The target is the phage XkdN-like protein from Enterococcaceae; the chain shown may be one domain of it.

Target sequence: MNIKSFMMEVVGDTKEVKLDRFEEPFVIEAISETENDRLKKVHTTKRRSKAGNTVKDLDTDKYGDALLARCVKTPDLQDAELQGYYKTEGSATDTLKAMLLAGEYANLTKEVLELNGFNESEDELKEEVKD

Starting nanobody (VHH): QVQLVESGGGSVQAGGSLRLSCAASGKTSSIRTLGWFRQAPGKEREGVAALIRGMDVTYYADSVKGRFTVSLDNAKNTVYLQMNSLKPEDTALYYCAAAELYIFNLEGLEENAYWGQGTQVTVSA

A model of the two together, with the target as the first chain:
Amino acid sequence: MNIKSFMMEVVGDTKEVKLDRFEEPFVIEAISETENDRLKKVHTTKRRSKAGNTVKDLDTDKYGDALLARCVKTPDLQDAELQGYYKTEGSATDTLKAMLLAGEYANLTKEVLELNGFNESEDELKEEVKD
Amino acid sequence: QVQLVESGGGSVQAGGSLRLSCAASGKTSSIRTLGWFRQAPGKEREGVAALIRGMDVTYYADSVKGRFTVSLDNAKNTVYLQMNSLKPEDTALYYCAAAELYIFNLEGLEENAYWGQGTQVTVSA
């Protein structure tokens, strides 16, 4: 076994997503599982059940918003001028939400999740499976 | 063209368990979010549990957390709801829901879902 063959730089793919209201396309990027796991942990609360077990309680709404904002490379959602225009200073997630119509937000979410490889379930559910 | 068919409902005594199944058929490749809702007589329909395909993400109504588990068998195109520690207030018609969008809360799933015909769960004291 050549362990060096498993030593690869983790470089996420990027993709342009054209939203018609904007002259320039959004650019989204894939992230590592380490970064995805960090986002989940930030939005997870731990508590003890009545039986004394530890229960992890993920706030999926906040996690979903954070994942999307983290994967937007262009525009820079941390840009002070952009945040000032939308009156969302200090919040990349609020900035992105203020920029987009609901359908645009849903579309961008779909693209981010597919770029990050979460579309493997589609292939497993297809009625015709490619060999 | 997607069809959702629930099964596994029935009558149990309080404290018992049931496992509901929802078989998806047709053009299922577009489904992104699957879940369960319920409606008791005289009450509004409420969300129970959901999962997002391809991600390790499930979410639940507070009233069922720790008692119910949603899961997916991708090979069978079937979503399950394992219901443990059942209470009389869990009595309801249970509906399978599916959406072609990635949805991270029950309210959003309800607004974007298409539905099965339901399966009855009755929990006696």

Every structure and every outcome below is a computer prediction, not a laboratory measurement.

Round 1 tries G54V/F104E, one substitution in CDR2 and one in CDR3, counting residues straight along the chain. If the nanobody is edited this way, it is predicted to bind the target less strongly than the starting design, so the baseline stays as it is. Neither the baseline nor the variant has a modelled pose that can be trusted, so no contact can be blamed. On chemistry alone, F104E swaps a large aromatic side chain for a negatively charged one, which may cost CDR3 a greasy anchor. G54V adds only a small branched side chain, and its share of the result is unknown.

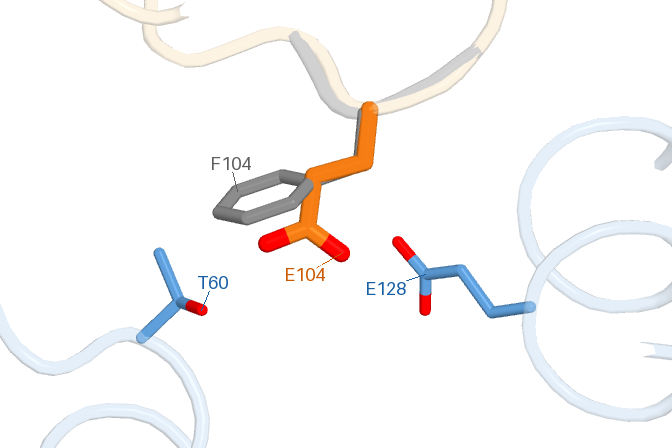
Close-up of F104E, old side chain gray, new one orange and the target's T60 and E128 blue, with the old binder laid onto the new pose. The close-ups each come from a single predicted structure, whose polar contacts are dashed; a bond that most other predictions lack is treated as absent in the text.

Round 2 tests V57Y alone, near the end of CDR2. The computed interface for V57Y is likely worse than the baseline's, and V57 is kept. The substitution replaces a compact aliphatic side chain with a long aromatic one carrying a hydroxyl. The pose is again too uncertain to read, so the reason stays open; the extra bulk may simply fit poorly. Because nothing else changes, this predicted loss does belong to position 57.

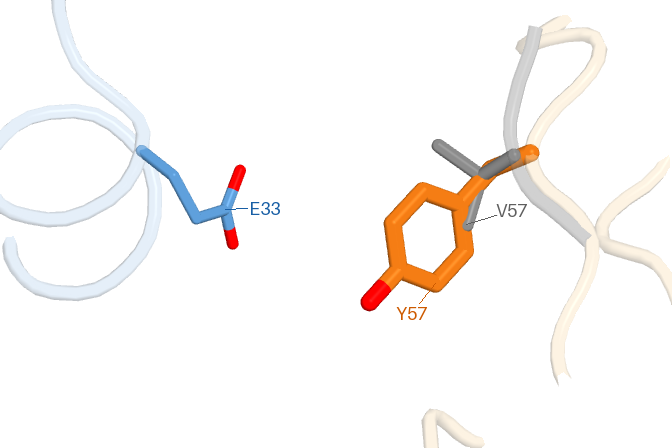
Close-up of V57Y near the target's E33, with the old binder laid onto the new pose.

Round 3 combines D56N/Y59A in CDR2 with F104M in CDR3. Applied to the baseline, the trio is predicted to disfavor binding, and none of it is carried forward. D56N removes a negative charge, Y59A cuts a tyrosine back to a methyl group, and F104M keeps a greasy side chain but gives up the ring. No reliable pose shows what these residues touch before or after. The loss of two aromatic rings is a plausible cause, but the three effects can't be separated.

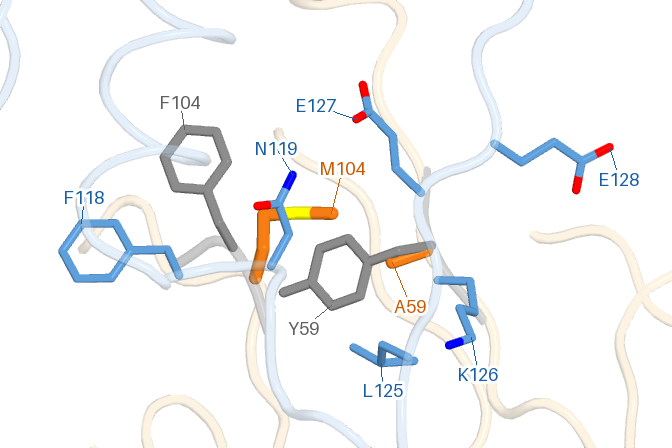
Close-up of Y59A and F104M, with the target's F118, N119, L125, K126, E127 and E128 drawn and the old binder laid onto the new pose.

Round 4 makes F104S/N105F, which in effect moves the phenylalanine one place along CDR3. The outcome is a predicted destabilization of the complex, and the baseline is unchanged. The loop still holds the same number of aromatic rings, yet the variant ranks lower. That hints that the ring's place in the loop matters, and not just its presence. With no dependable pose on either side of the comparison, this remains a guess.

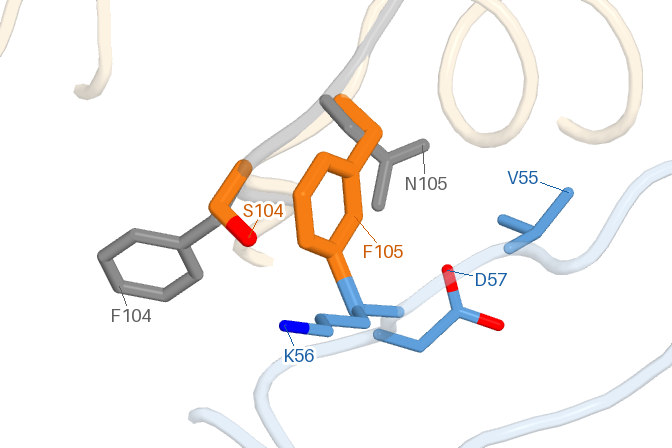
Close-up of F104S and N105F, with the target's V55, K56 and D57 drawn and the old binder laid onto the new pose.

Round 5 makes S29R/G54F, pairing a CDR1 substitution with one in CDR2. The variant looks like a better binder than the baseline, by prediction, and both changes are carried forward. The model now gives contacts that can be read. R29 lies against the target's E128 and forms a salt bridge with it, where the shorter, uncharged serine could not. F54 brings an aromatic ring to the target's F118, N119 and E120, where glycine had no side chain to offer. Opposite charge and added greasy surface both suit these neighbors, but the round doesn't show which substitution earns the gain.

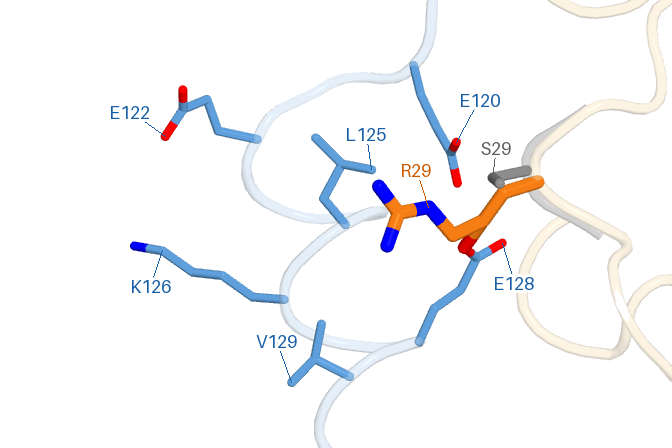
Close-up of S29R, with the target's E120, E122, L125, K126, E128 and V129 drawn.

Round 6 makes R32H in CDR1 together with E100D/I103F in CDR3. If the baseline takes these three substitutions, it is predicted to bind much more strongly, and all three are kept. The contacts make this a surprise. R32 gives up a salt bridge with the target's E114, and H32 only grazes E114, F118 and N119. Position 100 has no lasting contact before or after. F103 lightly meets the target's A106, which I103 did not, and the unedited L101 now rests on K110. The larger ring at 103 may help seat CDR3, but these modest contacts don't account for so large a gain, and no single substitution can claim it.

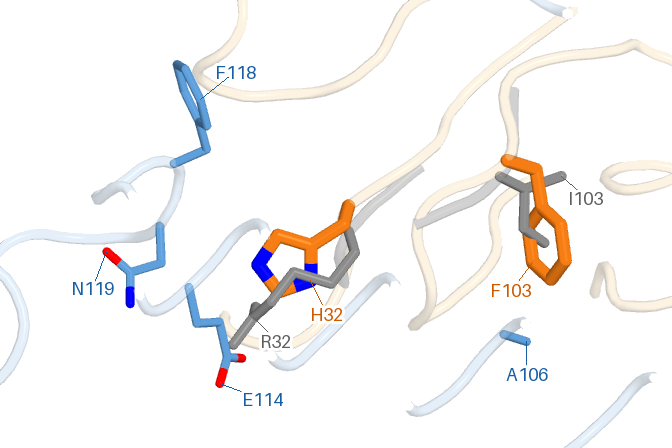
Close-up of R32H and I103F, with the target's A106, E114, F118 and N119 drawn.

Round 7 makes A99S alone, at the start of CDR3. The modelled interface is likely better than the baseline's, and S99 is carried forward. The serine adds one hydroxyl, yet neither A99 nor S99 holds any steady contact with the target. The differences appear elsewhere. In CDR1, K27 now lies against the target's E128, and the backbones of T28 and R29 hydrogen-bond to that same glutamate, while L101 loses its contact with A106. Any help from S99 is therefore probably indirect, and the contacts don't show how it arises.

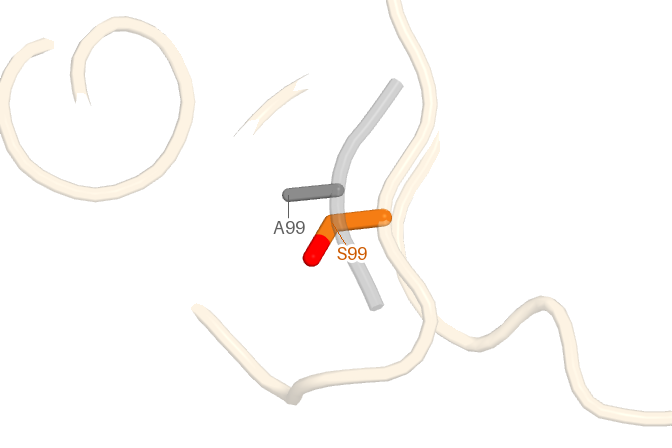
Close-up of A99S, where no target residue is close enough to be drawn.

Round 8 tests S30R in CDR1. Applied to the baseline, it is predicted to be binding-neutral, so S30 stays. The serine sits lightly beside the target's L125 and E128. The arginine makes a fuller contact with L125, but no salt bridge with E128 appears. K27 and R29 already bring positive charge to this acidic edge, so one more may add little.

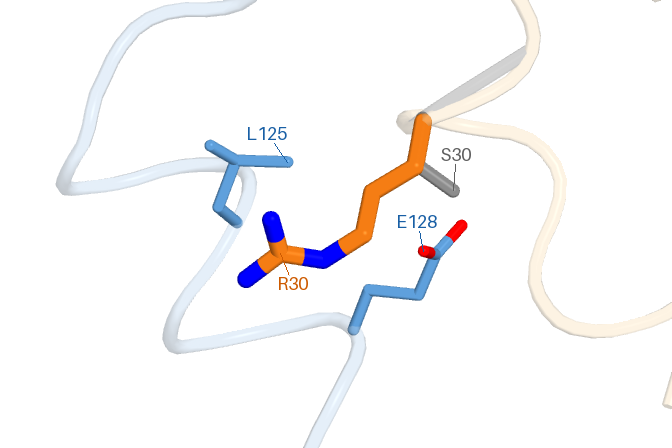
Close-up of S30R beside the target's L125 and E128.

Round 9 pairs T28S in CDR1 with L101F in CDR3. The outcome is a complex predicted to be about as stable as before, and neither substitution is adopted. F101 reaches the target's A106 and N107 as well as K110, where L101 meets K110 alone, and Y102 picks up a contact with E114. Against that, position 28 loses its backbone hydrogen bond to E128, K27 leaves E128, and R29 trades its salt bridge with E124 for one with E128. The likeliest reading is that gains in CDR3 and losses in CDR1 roughly cancel.

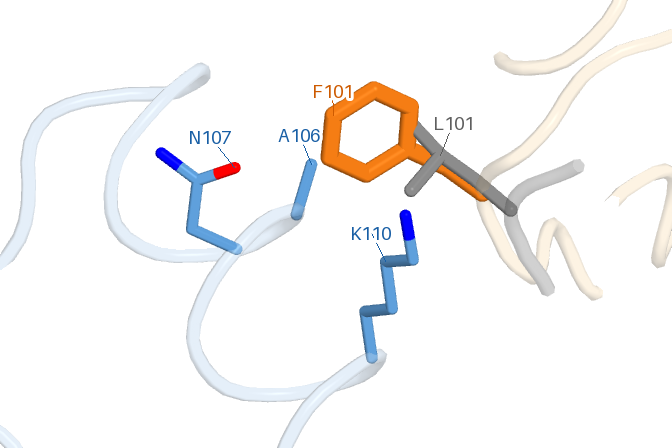
Close-up of L101F, with the target's A106, N107 and K110 drawn.

Round 10 makes Y59R in CDR2 and Y102W in CDR3. By prediction, the variant looks like a worse binder than the baseline, and both tyrosines stay. Taken singly, the new contacts seem attractive: R59 keeps its place against the target's T60, adds a hydrogen bond to it, and forms a salt bridge with D61. W102 still covers K110 and L113 and still hydrogen-bonds to the backbone of F118, though it leans on E114 instead of the F118 ring. But N105 loses its contact with D61, and L101 loses K110. R59 may be competing with N105 for D61, so that a new charge pair disturbs an arrangement that already worked.

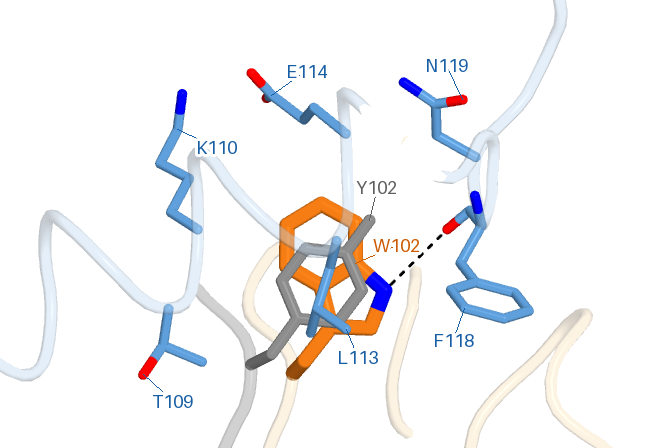
Close-up of Y102W, with the target's T109, K110, L113, E114, F118 and N119 drawn.

Round 11 makes M55W in CDR2 with L101Y/N105F in CDR3. If the baseline is edited this way, it is predicted to bind far less strongly, and it stays unedited. Before the change, M55 nestles among the target's Y63, L113 and F118, L101 rests on K110, and N105 hydrogen-bonds to D61. Afterwards the model settles on no trustworthy pose, so there are no new contacts to compare. One likely cost is at 105, since phenylalanine's side chain can't hydrogen-bond to D61 as asparagine's does. How much the other two contribute is unknown.

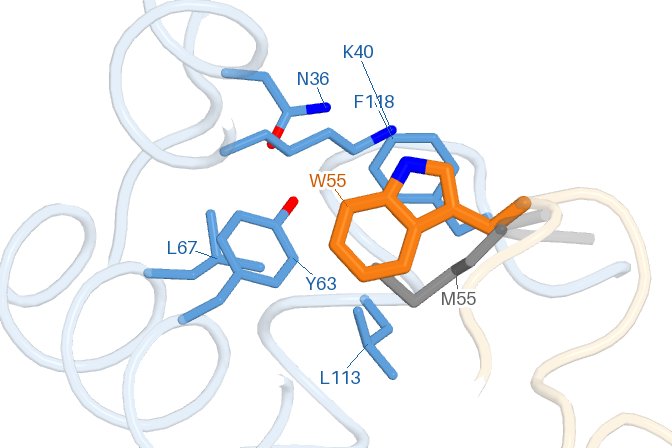
Close-up of M55W, with the target's N36, K40, Y63, L67, L113 and F118 drawn.

Round 12 makes H32R/F54G/Y102W, touching all three loops; the first two restore the starting residues at their positions. The computed interface is likely far worse than the baseline's, and nothing is carried forward. F54 had covered the target's F118, N119 and E120, whereas G54 only brushes F118. W102 loses both the F118 ring and the hydrogen bond to its backbone, though it gains E114. R32 sits against N119 without pairing with E114, and CDR1 loses its contacts with E128 through K27, T28 and R29. The missing ring at 54 is a reasonable suspect, since glycine has nothing to put in its place, but the bundle doesn't prove it.

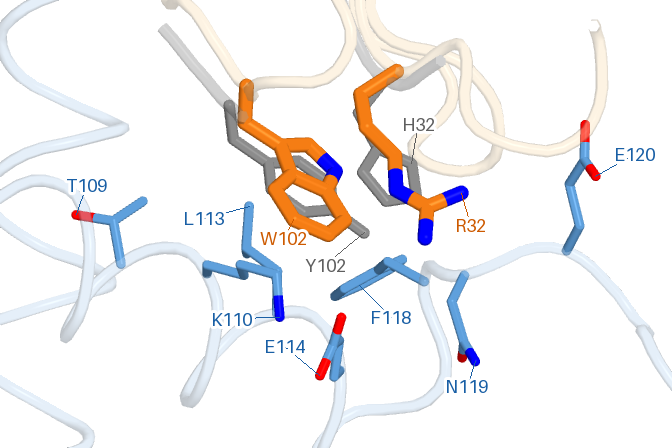
Close-up of H32R and Y102W, with the target's T109, K110, L113, E114, F118, N119 and E120 drawn.

Round 13 makes F54W in CDR2 with Y102G/F104Q in CDR3. Applied to the baseline, the set is predicted to disfavor binding strongly, and it is dropped. In the baseline, Y102 lies over the target's K110, L113 and F118 and hydrogen-bonds to the backbone of F118, while F104 fills a spot between T60, Y63, G64 and L113. Glycine removes the first side chain entirely, and glutamine puts a polar group where a ring had been. The variant has no reliable pose, and losing two CDR3 rings at once probably explains much of that. F54W keeps an aromatic ring, and its own effect can't be told.

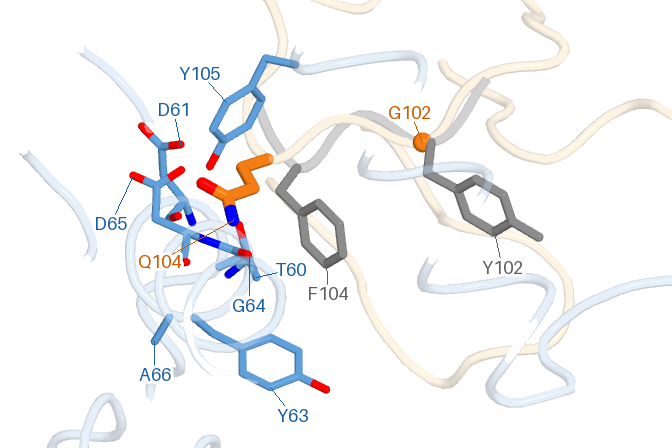
Close-up of Y102G and F104Q, with the target's T60, D61, Y63, G64, D65, A66 and Y105 drawn and the variant laid onto the earlier design's pose.

Round 14 returns to CDR1 with S30V. The outcome is a complex predicted to be essentially unchanged, and S30 remains. Valine, like serine, only skims the target's L125 and E128. Swapping a small polar side chain for a small greasy one leaves the contacts as they were, which fits the flat result. Position 30 probably carries little of the interface.

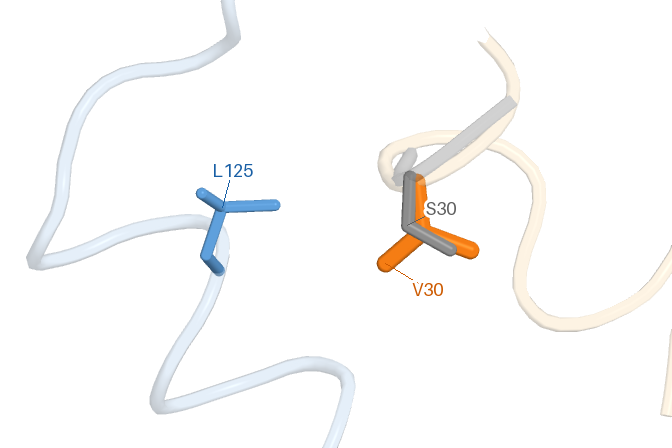
Close-up of S30V beside the target's L125.

Round 15 makes R29S, undoing one of the substitutions adopted earlier. By prediction, the variant looks like neither a better nor a worse binder than the baseline, so R29 stays. The arginine touches the target's E120, E124 and E128, with a salt bridge to E124 and a backbone hydrogen bond to E128. The serine gives up E124, but it keeps E120 and the backbone hydrogen bond, and its side chain adds a hydrogen bond to E128. That new bond may offset the lost charge pair. In this context, then, the arginine is not essential.

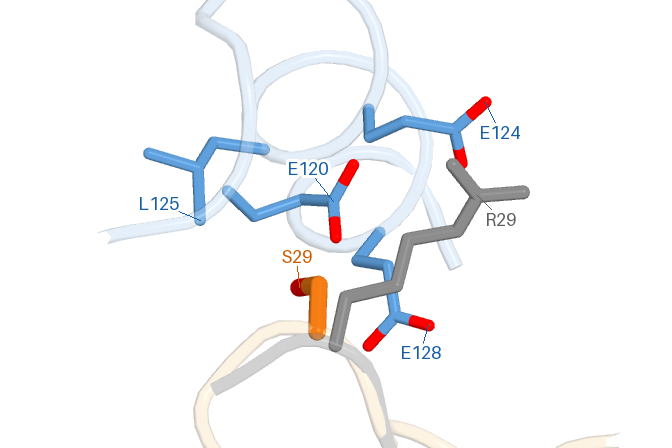
Close-up of R29S, with the target's E120, E124, L125 and E128 drawn.

The best design overall is the one reached in round 7. It carries S29R, R32H, G54F, A99S, E100D and I103F, and it is predicted to bind far better than the starting nanobody, with a confidently modelled interface.

Best design: QVQLVESGGGSVQAGGSLRLSCAASGKTRSIHTLGWFRQAPGKEREGVAALIRFMDVTYYADSVKGRFTVSLDNAKNTVYLQMNSLKPEDTALYYCAASDLYFFNLEGLEENAYWGQGTQVTVSA

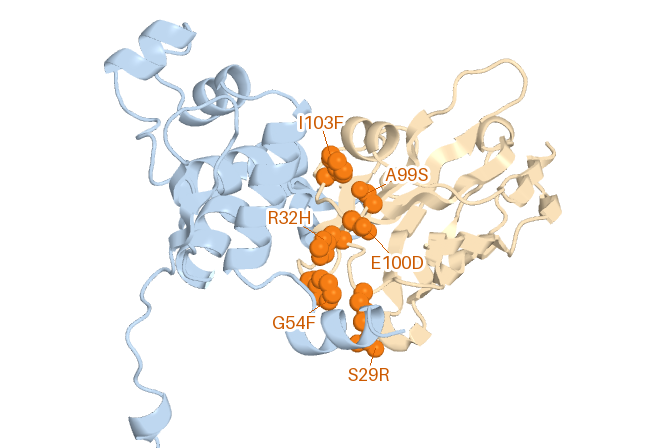
The whole final complex, target pale blue and binder pale orange, with the side chains that differ from the start as orange spheres.

What the predictions favor for this target is a greasy, largely aromatic center with polar and charged contacts around it. In CDR3, position 104 wants phenylalanine, set among the target's T60, Y63, G64 and L113. Glutamate, methionine, serine and glutamine all accompany predicted losses there, though always alongside other substitutions. Position 102 favors tyrosine, whose ring covers K110, L113 and F118 and whose side chain hydrogen-bonds to the backbone of F118; tryptophan and glycine appear only in weaker combinations. Position 105 suits asparagine, which can hydrogen-bond to D61, and phenylalanine does poorly there in both bundles that include it.

In CDR2, phenylalanine at 54 covers F118, N119 and E120, and methionine at 55 fits among Y63, L113 and F118. Position 57 wants a compact side chain such as valine, beside T60; the case against tyrosine is the clearest here, because it was tested alone. Tyrosine at 59 also sits by T60, and neither alanine nor arginine improves on it in company. R53 forms a salt bridge with E120 and was never varied, so its importance is untested.

The target's acidic edge, E120, E124 and E128, welcomes positive charge or hydrogen bonding from CDR1, but the demand is loose: serine replaces arginine at 29 without a predicted cost, and position 30 accepts serine, arginine or valine. Serine at 99 helps in the model without touching the target, a reminder that useful positions can lie outside the contact surface.

The things to avoid are stripping rings from 54, 102 or 104, putting a polar or charged side chain at 104, and adding a salt bridge at the expense of contacts already in place.